Mutations in a nanobody against a Jiangella FCD domain-containing protein

The starting design is a 124-residue nanobody (VHH) that the prediction cannot place on its target with any confidence. The target is a largely helical FCD domain-containing protein from Jiangella, possibly just one domain of it.

Target: MSTPDALPHPLGTLFADILAARAERRRQAAQKVFDPGAQGAALRESLRALEAYAEALERRRWPVPRQIQQDIRLHRALCQVLRH

Starting design: QVQLVESGGGLVQTGDSLRLSCAASGRTEGVLAMGWFRQAPGKERELVAAIRRYNGRPYYADFAKGRFTISRDNAKNMLYLRMSSLKPEDTAVYYCAAFHLGPSESPNFDGIYWGQGTQVTVSS

Structure prediction before any mutation:
């Protein structure tokens, strides 16, 4: 984490968004009635949260963890597949 | 949980064709799409092709267009990849994947179930 953002919790908030999106994906998957629209929206929100976190790290010149890079790449592939 | 078993890999020569198969079993109700990924040594796993469960329209990576055909048999829970005009750069382990937005047993990524992979080796 770079020095300019040491006091506020912007990375902590962005990381919490990733966790919240993951929880919502799990909630949608547990539904007994299959809703492909809601499940697709949850995937898109996961991608948005991951990208926002990675962008914030890059803006601070902090390396993006490899796990996050891999997750983004896979989520982008899934979103492309689900759009068409 | 979803279980995926790939088959059909092997050693072939440049220009040959292969057909990969993937049998899916378990709780498939939440699966949105199925597809094939590949991973060559030292490289990241990459999407080859995918097909949505409820629309059926296939998606192909650029390198696969015109050479590979994905198809499915929903009655048998089978996914297929016909690969033609194979090249040495197609050498990889090919993985069947099921795109499920729920929790997965994989520690690295929630929402995808993977098979164990089938090796395709294309010699010159």

Structures and outcomes here all come from computation, with no assay behind them. Each round mutates the working design, meaning the best so far, and is compared with it. Residues are numbered sequentially along each chain, not by an antibody scheme.

Round 1 makes R52W in CDR2, and the result is expected to be a weaker binder. A flexible, positive side chain becomes a bulky aromatic one, but neither version has a reliable pose, so contacts cannot explain the loss.

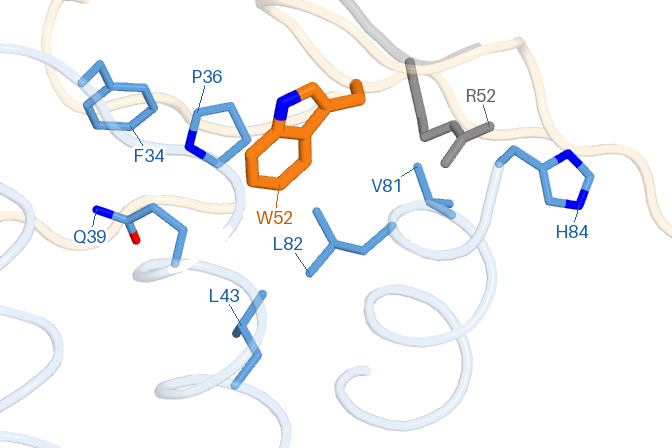
R52W near target F34, V81, L82 and H84, with the old side chain gray, the new one orange and target residues blue. Each close-up shows one of several predicted models, with close polar atoms joined by dashes; the text counts only contacts that most of the models share.

Round 2 tries E29S in CDR1, and expected binding stays about the same. Removing this negative charge leaves the nanobody's placement uncertain, and the mutation is not kept.

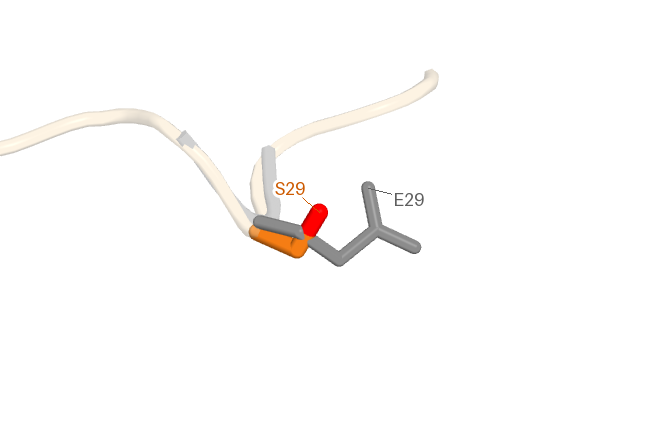
E29S, with the old binder overlaid on the new pose and no target residue close enough to draw.

Round 3 combines Y54L and Y59N in CDR2 with G102R in CDR3, for what is expected to be a weaker binder. Two aromatic rings go and a positive charge arrives. With no dependable interface, the cause remains open.

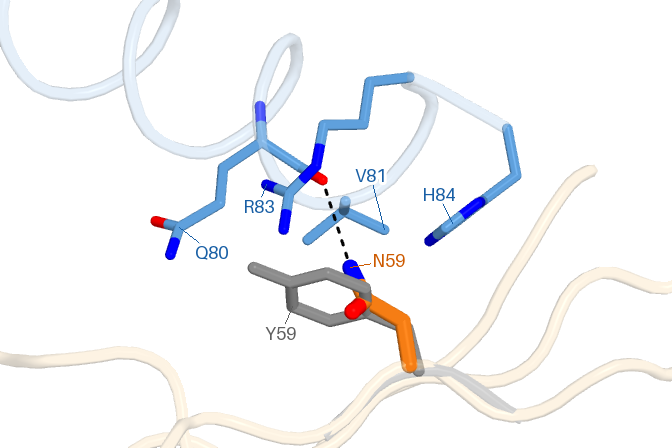
Y59N near target Q80, V81 and H84, with the old binder overlaid on the new pose.

In round 4, E29A and R52I together are expected to weaken binding. Both replace charged side chains with nonpolar ones, and again there is no trustworthy pose to interpret.

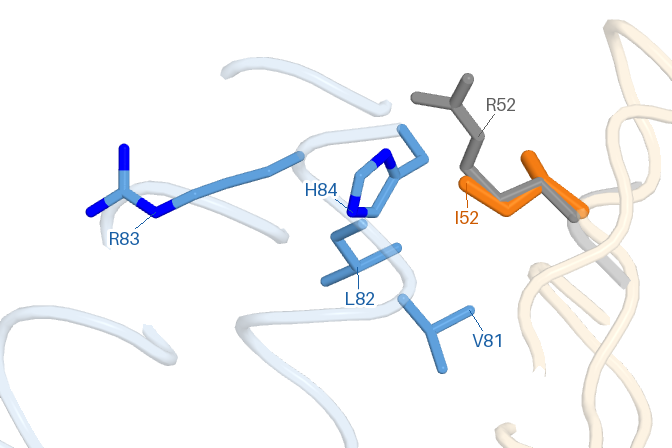
R52I near target V81, L82, R83 and H84.

Round 5 brings E29F, R52I and the CDR3 mutation D110L, with little change in expected binding. Three charged residues turn hydrophobic without settling the nanobody on the target. The starting sequence remains the working design.

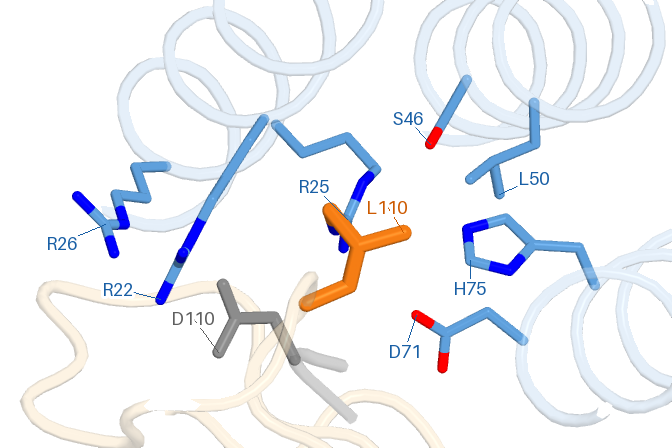
D110L near target R22, R25, D71 and H75.

Round 6 pairs A33I in CDR1 with D110L, and this is expected to be a stronger binder. A definite pose appears. The binder's I33 rests against target L78, V81 and L82, while its L110 lies against target L74 and H75 and hydrogen-bonds through its backbone to target R25. Larger nonpolar side chains plausibly suit this hydrophobic helix face better than a small alanine and a charged aspartate. Neither mutation is isolated, and D110L gave no gain with different partners in round 5. Both enter the working design.

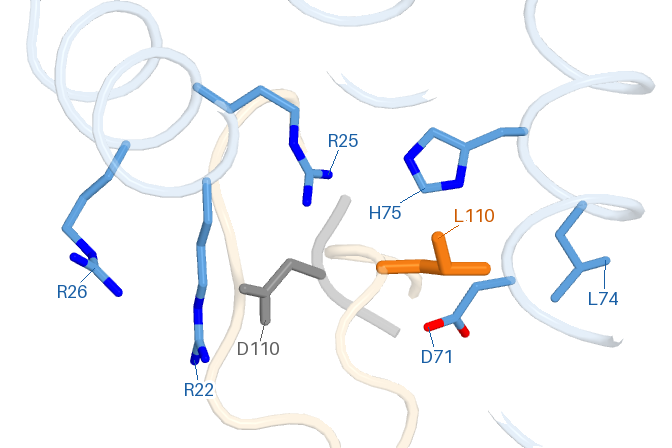
D110L near target R25, L74 and H75.

Round 7 changes CDR3 with P103G, N108T and F109G, giving what is expected to be a much stronger binder. N108 only grazed target Q67 and D71, whereas T108 nestles among target I18, L50 and I68 and hydrogen-bonds to D71. Threonine offers both a methyl group and a hydroxyl, which fits such a mixed site. Position 103 gives up its contact with target R26, and position 109 loses target I18 and R22 but keeps its backbone bond to R25.

Elsewhere, binder L101 and S106 gain backbone bonds to target R25 and R22 respectively, while binder R57 loses its bond to target H84. The glycines may let the loop refold around the target, though the credit cannot be divided. All three mutations are carried forward.

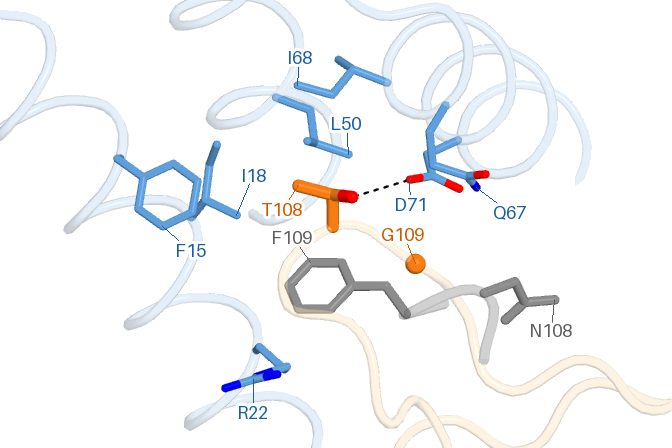
F109G and N108T near target I18, R22, L50, I68 and D71.

With Y54S, E105D and L110K, round 8 is expected to yield a much weaker binder. Binder S54 still reaches target F34, and position 105 stays marginal. L110 had lain against target L74, H75 and L78, but K110 merely brushes target R25 and Q67, and binder P107 and T108 lose contacts too. A charge on that hydrophobic patch is the likeliest culprit, though it is not tested alone.

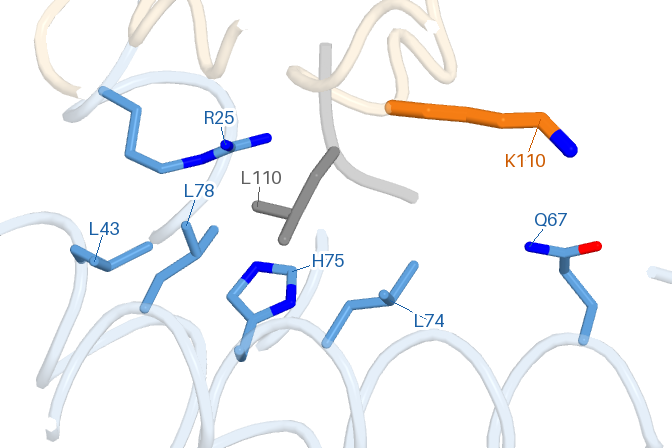
L110K near target R25, Q67, L74, H75 and L78.

Round 9 makes the single CDR3 mutation I112V, and a weaker binder is expected. Isoleucine touches target L74 and L78, while valine, one carbon shorter, holds no lasting contact. Binder L110 picks up target R25 and L43, but this apparently does not make up for the lost reach.

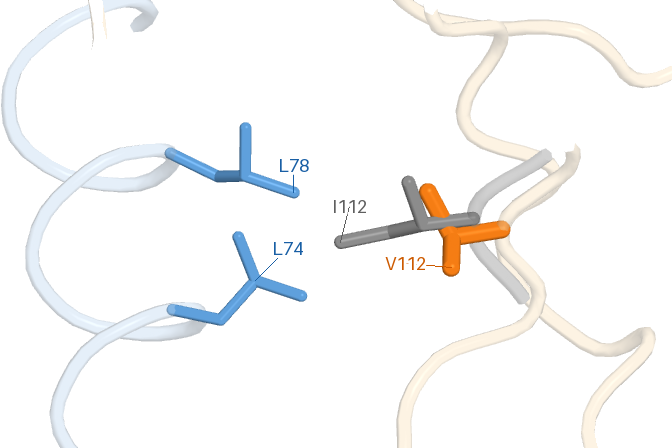
I112V near target L74 and L78.

Round 10 introduces P58H in CDR2 along with T108N, and expected binding falls sharply. Position 58 loses its backbone hydrogen bond to target H84. N108 leaves the site formed by target I18, L50 and I68, loses the bond to D71, and only skims D71 and L74. Asparagine probably fits that mostly nonpolar recess poorly, but either mutation could contribute.

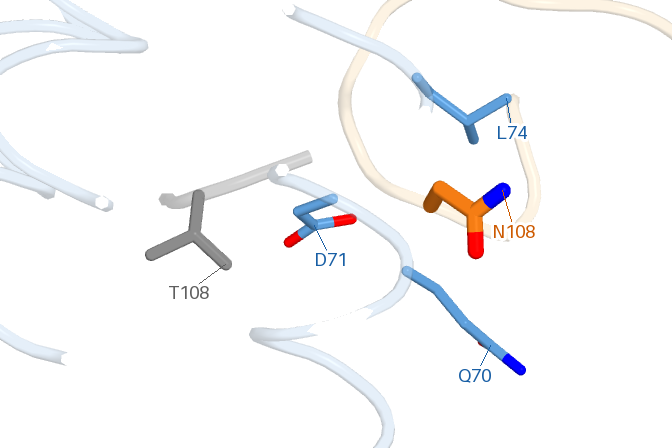
T108N near target Q70, D71 and L74, with the old binder overlaid on the new pose.

L101Q and P107Y, both in CDR3, make up round 11 and are expected to give a far weaker binder. L101 lay along target R25, Q28, A29 and Q39, with a backbone bond to R25, and the more polar Q101 retains only A29. Y107 keeps target F15 and adds Q67 and I68, and binder E105 gains a salt bridge with target R26. These additions may count for less than the loop's original fit, since binder L110 also slips off target L78.

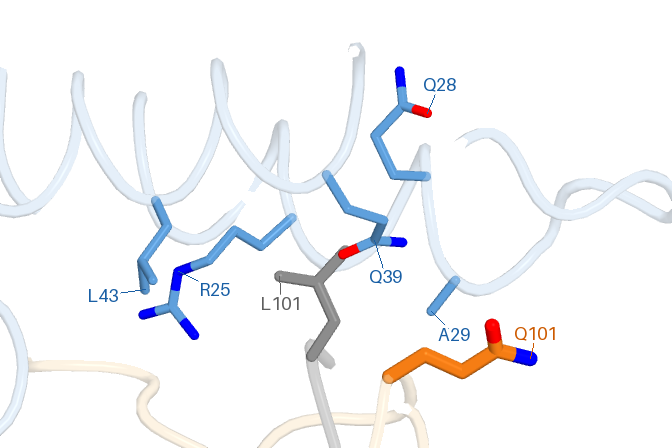
L101Q near target R25, Q28, A29 and Q39.

Round 12 applies P58L, Y59N and E105Q, and the design is expected to bind much more weakly. The pose itself becomes unreliable. Beforehand, binder P58 bonded to target H84, and binder Y59 covered target Q80, V81 and H84 while hydrogen-bonding to Q80. E105 hardly touched the target, so the CDR2 mutations are the more plausible cause.

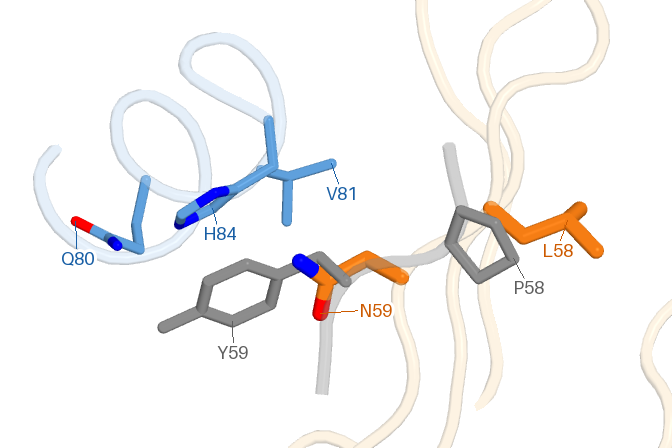
Y59N and P58L near target Q80, V81 and H84.

Round 13 groups L32N in CDR1 with Y59H and T108N, and a much weaker binder is again expected. N32 stays against target Q39 and adds a hydrogen bond to it. H59 keeps the tyrosine's neighbors, bonding to target H84 instead of Q80. N108, however, has no stable contact, and binder L101, S106 and P107 lose their holds on target R25, R22 and F15. As in round 10, losing the threonine is a reasonable suspect.

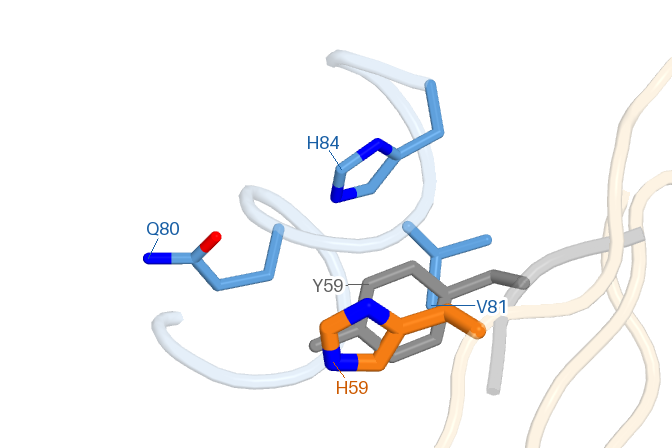
Y59H near target Q80, V81 and H84.

Round 14 makes E105S alone, which is expected to be a stronger binder. The glutamate only grazed target R22, and the serine makes no persistent contact, so the gain seems to come through its neighbors. Binder G103 forms a backbone bond to target R25, and binder S104 leans on target R22 and bonds to R26, although S106 loses its bond to R22. A smaller residue may let the loop settle better along these arginines. E105S joins the working design.

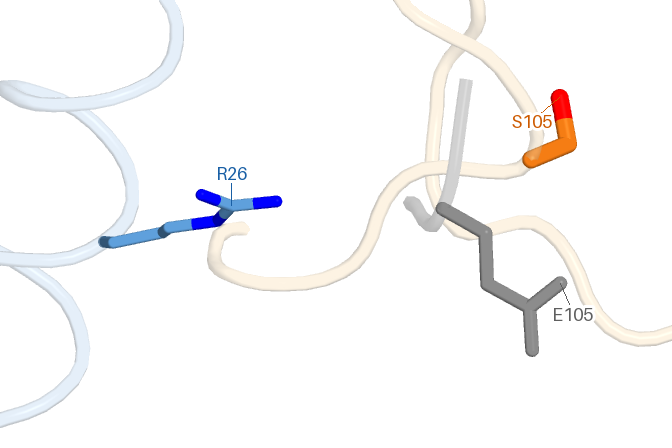
E105S near target R26.

In round 15, Y54S comes with the CDR3 mutations F99I and G103D, and the outcome is expected to be a far weaker binder. S54 keeps target P36 but not F34, and I99 keeps target L78 but not L43. D103 loses the glycine's backbone bond to target R25, despite carrying a complementary charge. Binder S104 also loses its bond to target R26, and binder I112 leaves L78, suggesting a disturbed CDR3.

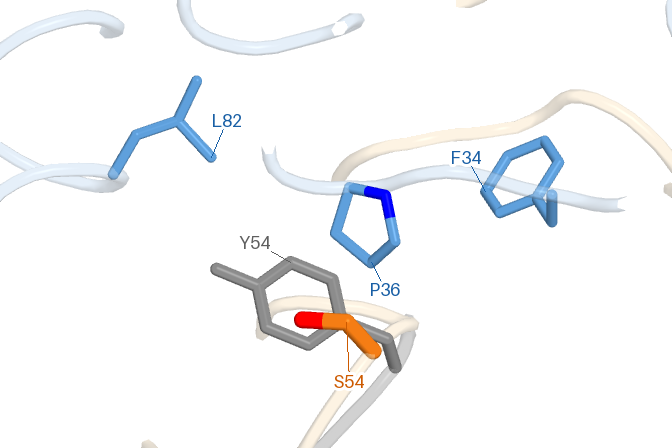
Y54S near target F34, P36 and L82.

Round 16 tests Y54G by itself, and expected binding drops steeply. The tyrosine lay against target F34 and P36, whereas glycine scarcely reaches F34. Distant framework contacts also go: binder F37 with target L74, binder L47 with target A77, and the salt bridge from binder E44 to target R73. Glycine may loosen CDR2 enough to shift the whole nanobody.

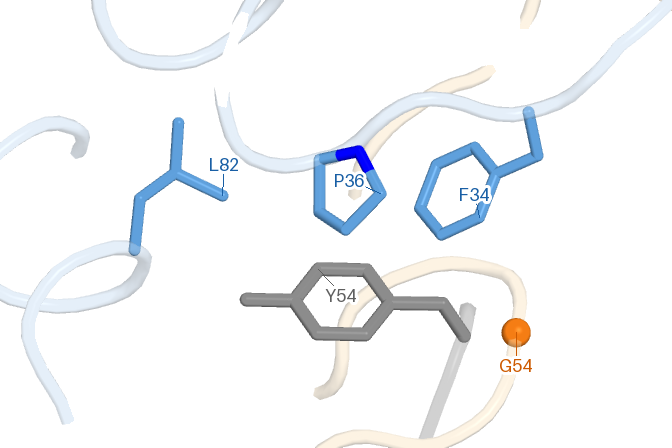
Y54G near target F34, P36 and L82.

Round 17 combines F99I with S104P, and a weaker binder is the expectation. As in round 15, I99 falls short of target L43 and binder I112 loses target L78, hinting that the phenylalanine ring supports this cluster. P104 has no hydroxyl or backbone NH to donate, and the bond from this position to target R26 disappears. New backbone bonds from nearby loop residues to target R22 and R26 do not appear to compensate.

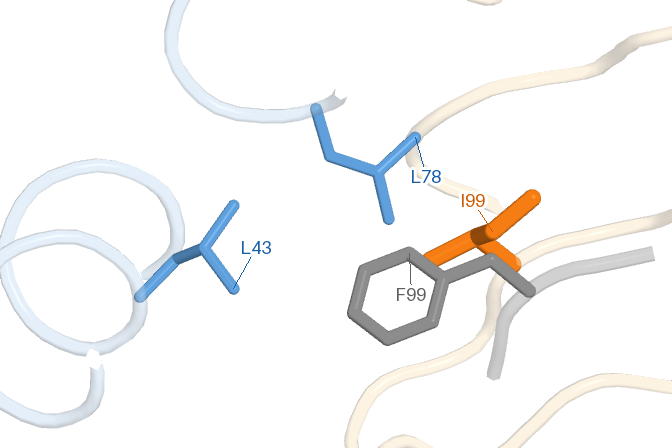
F99I near target L43 and L78.

Round 18 makes L32F, R52K and L110M, which together are expected to produce a much weaker binder. K52 reproduces the arginine's contacts with target V81, L82 and H84. The larger F32 trades leucine's close fit against target F34 and L82 for glancing contacts, and M110 loses target R25 and L74. Both replacements are hydrophobic, so shape probably matters at one or both sites.

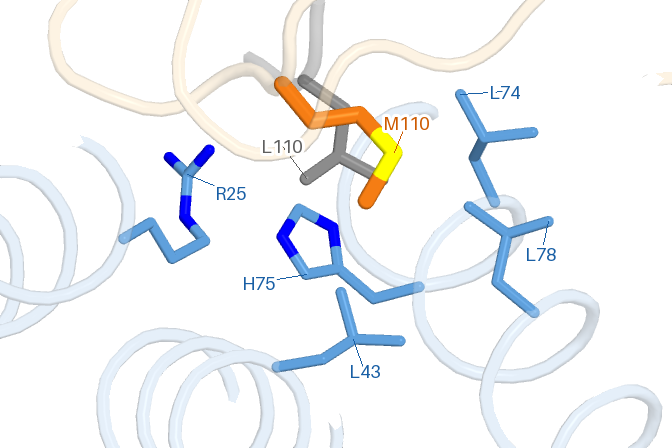
L110M near target R25, L43, L74, H75 and L78.

Round 19 tries Y54S alone, and the design is expected to bind about as well as before. Serine still contacts target F34 and P36, though binder S104 loses its bond to target R26. The ring therefore seems dispensable, and the glycine result more likely reflects flexibility or the absence of any side chain. This also points toward the other mutations in rounds 8 and 15. Y54S is not kept.

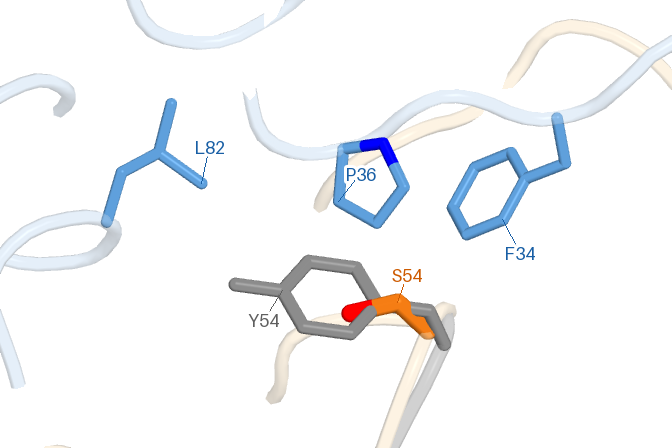
Y54S near target F34, P36 and L82.

The best design overall is the one from round 14, carrying A33I, P103G, E105S, N108T, F109G and D110L. It has a confidently predicted interface and is expected to be a far stronger binder than the start.

Final design: QVQLVESGGGLVQTGDSLRLSCAASGRTEGVLIMGWFRQAPGKERELVAAIRRYNGRPYYADFAKGRFTISRDNAKNMLYLRMSSLKPEDTAVYYCAAFHLGGSSSPTGLGIYWGQGTQVTVSS

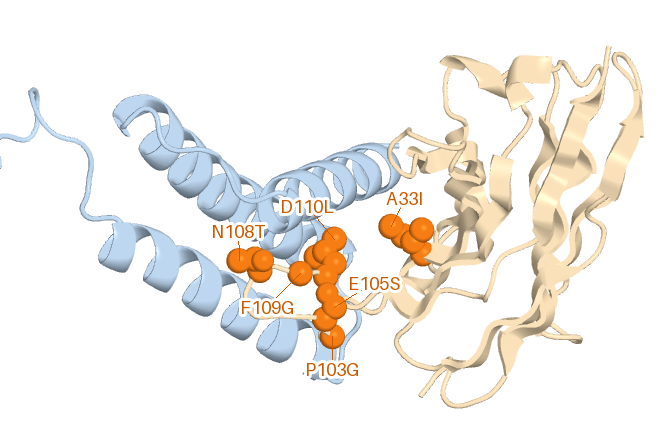
The final complex, with the target pale blue, the binder pale orange and side chains that differ from the start as orange spheres.

Against this target, the predictions favor well-fitted hydrophobic side chains over L43, L74, L78, V81 and L82. The binder supplies them through L32, I33, F99, L110 and I112, supported by framework F37 and W114. They also favor a threonine at binder position 108, where it meets target F15, I18, L50 and I68 and hydrogen-bonds to D71.

Along target R22, R25 and R26, the favored CDR3 has leucine at 101, glycines at 103 and 109, and serines at 104 and 105, relying on hydrogen bonds rather than acidic side chains. Near the target's C-terminus, binder R52, P58 and Y59 are worth retaining, and binder position 54 accepts tyrosine or serine beside target F34 and P36.

The clearest things to avoid are glycine at binder position 54 and shortening I112 to valine, each predicted to weaken binding on its own. The evidence against lysine or methionine at 110, asparagine at 108, isoleucine at 99, glutamine at 101 and aspartate at 103 is less direct, because each comes only with other mutations.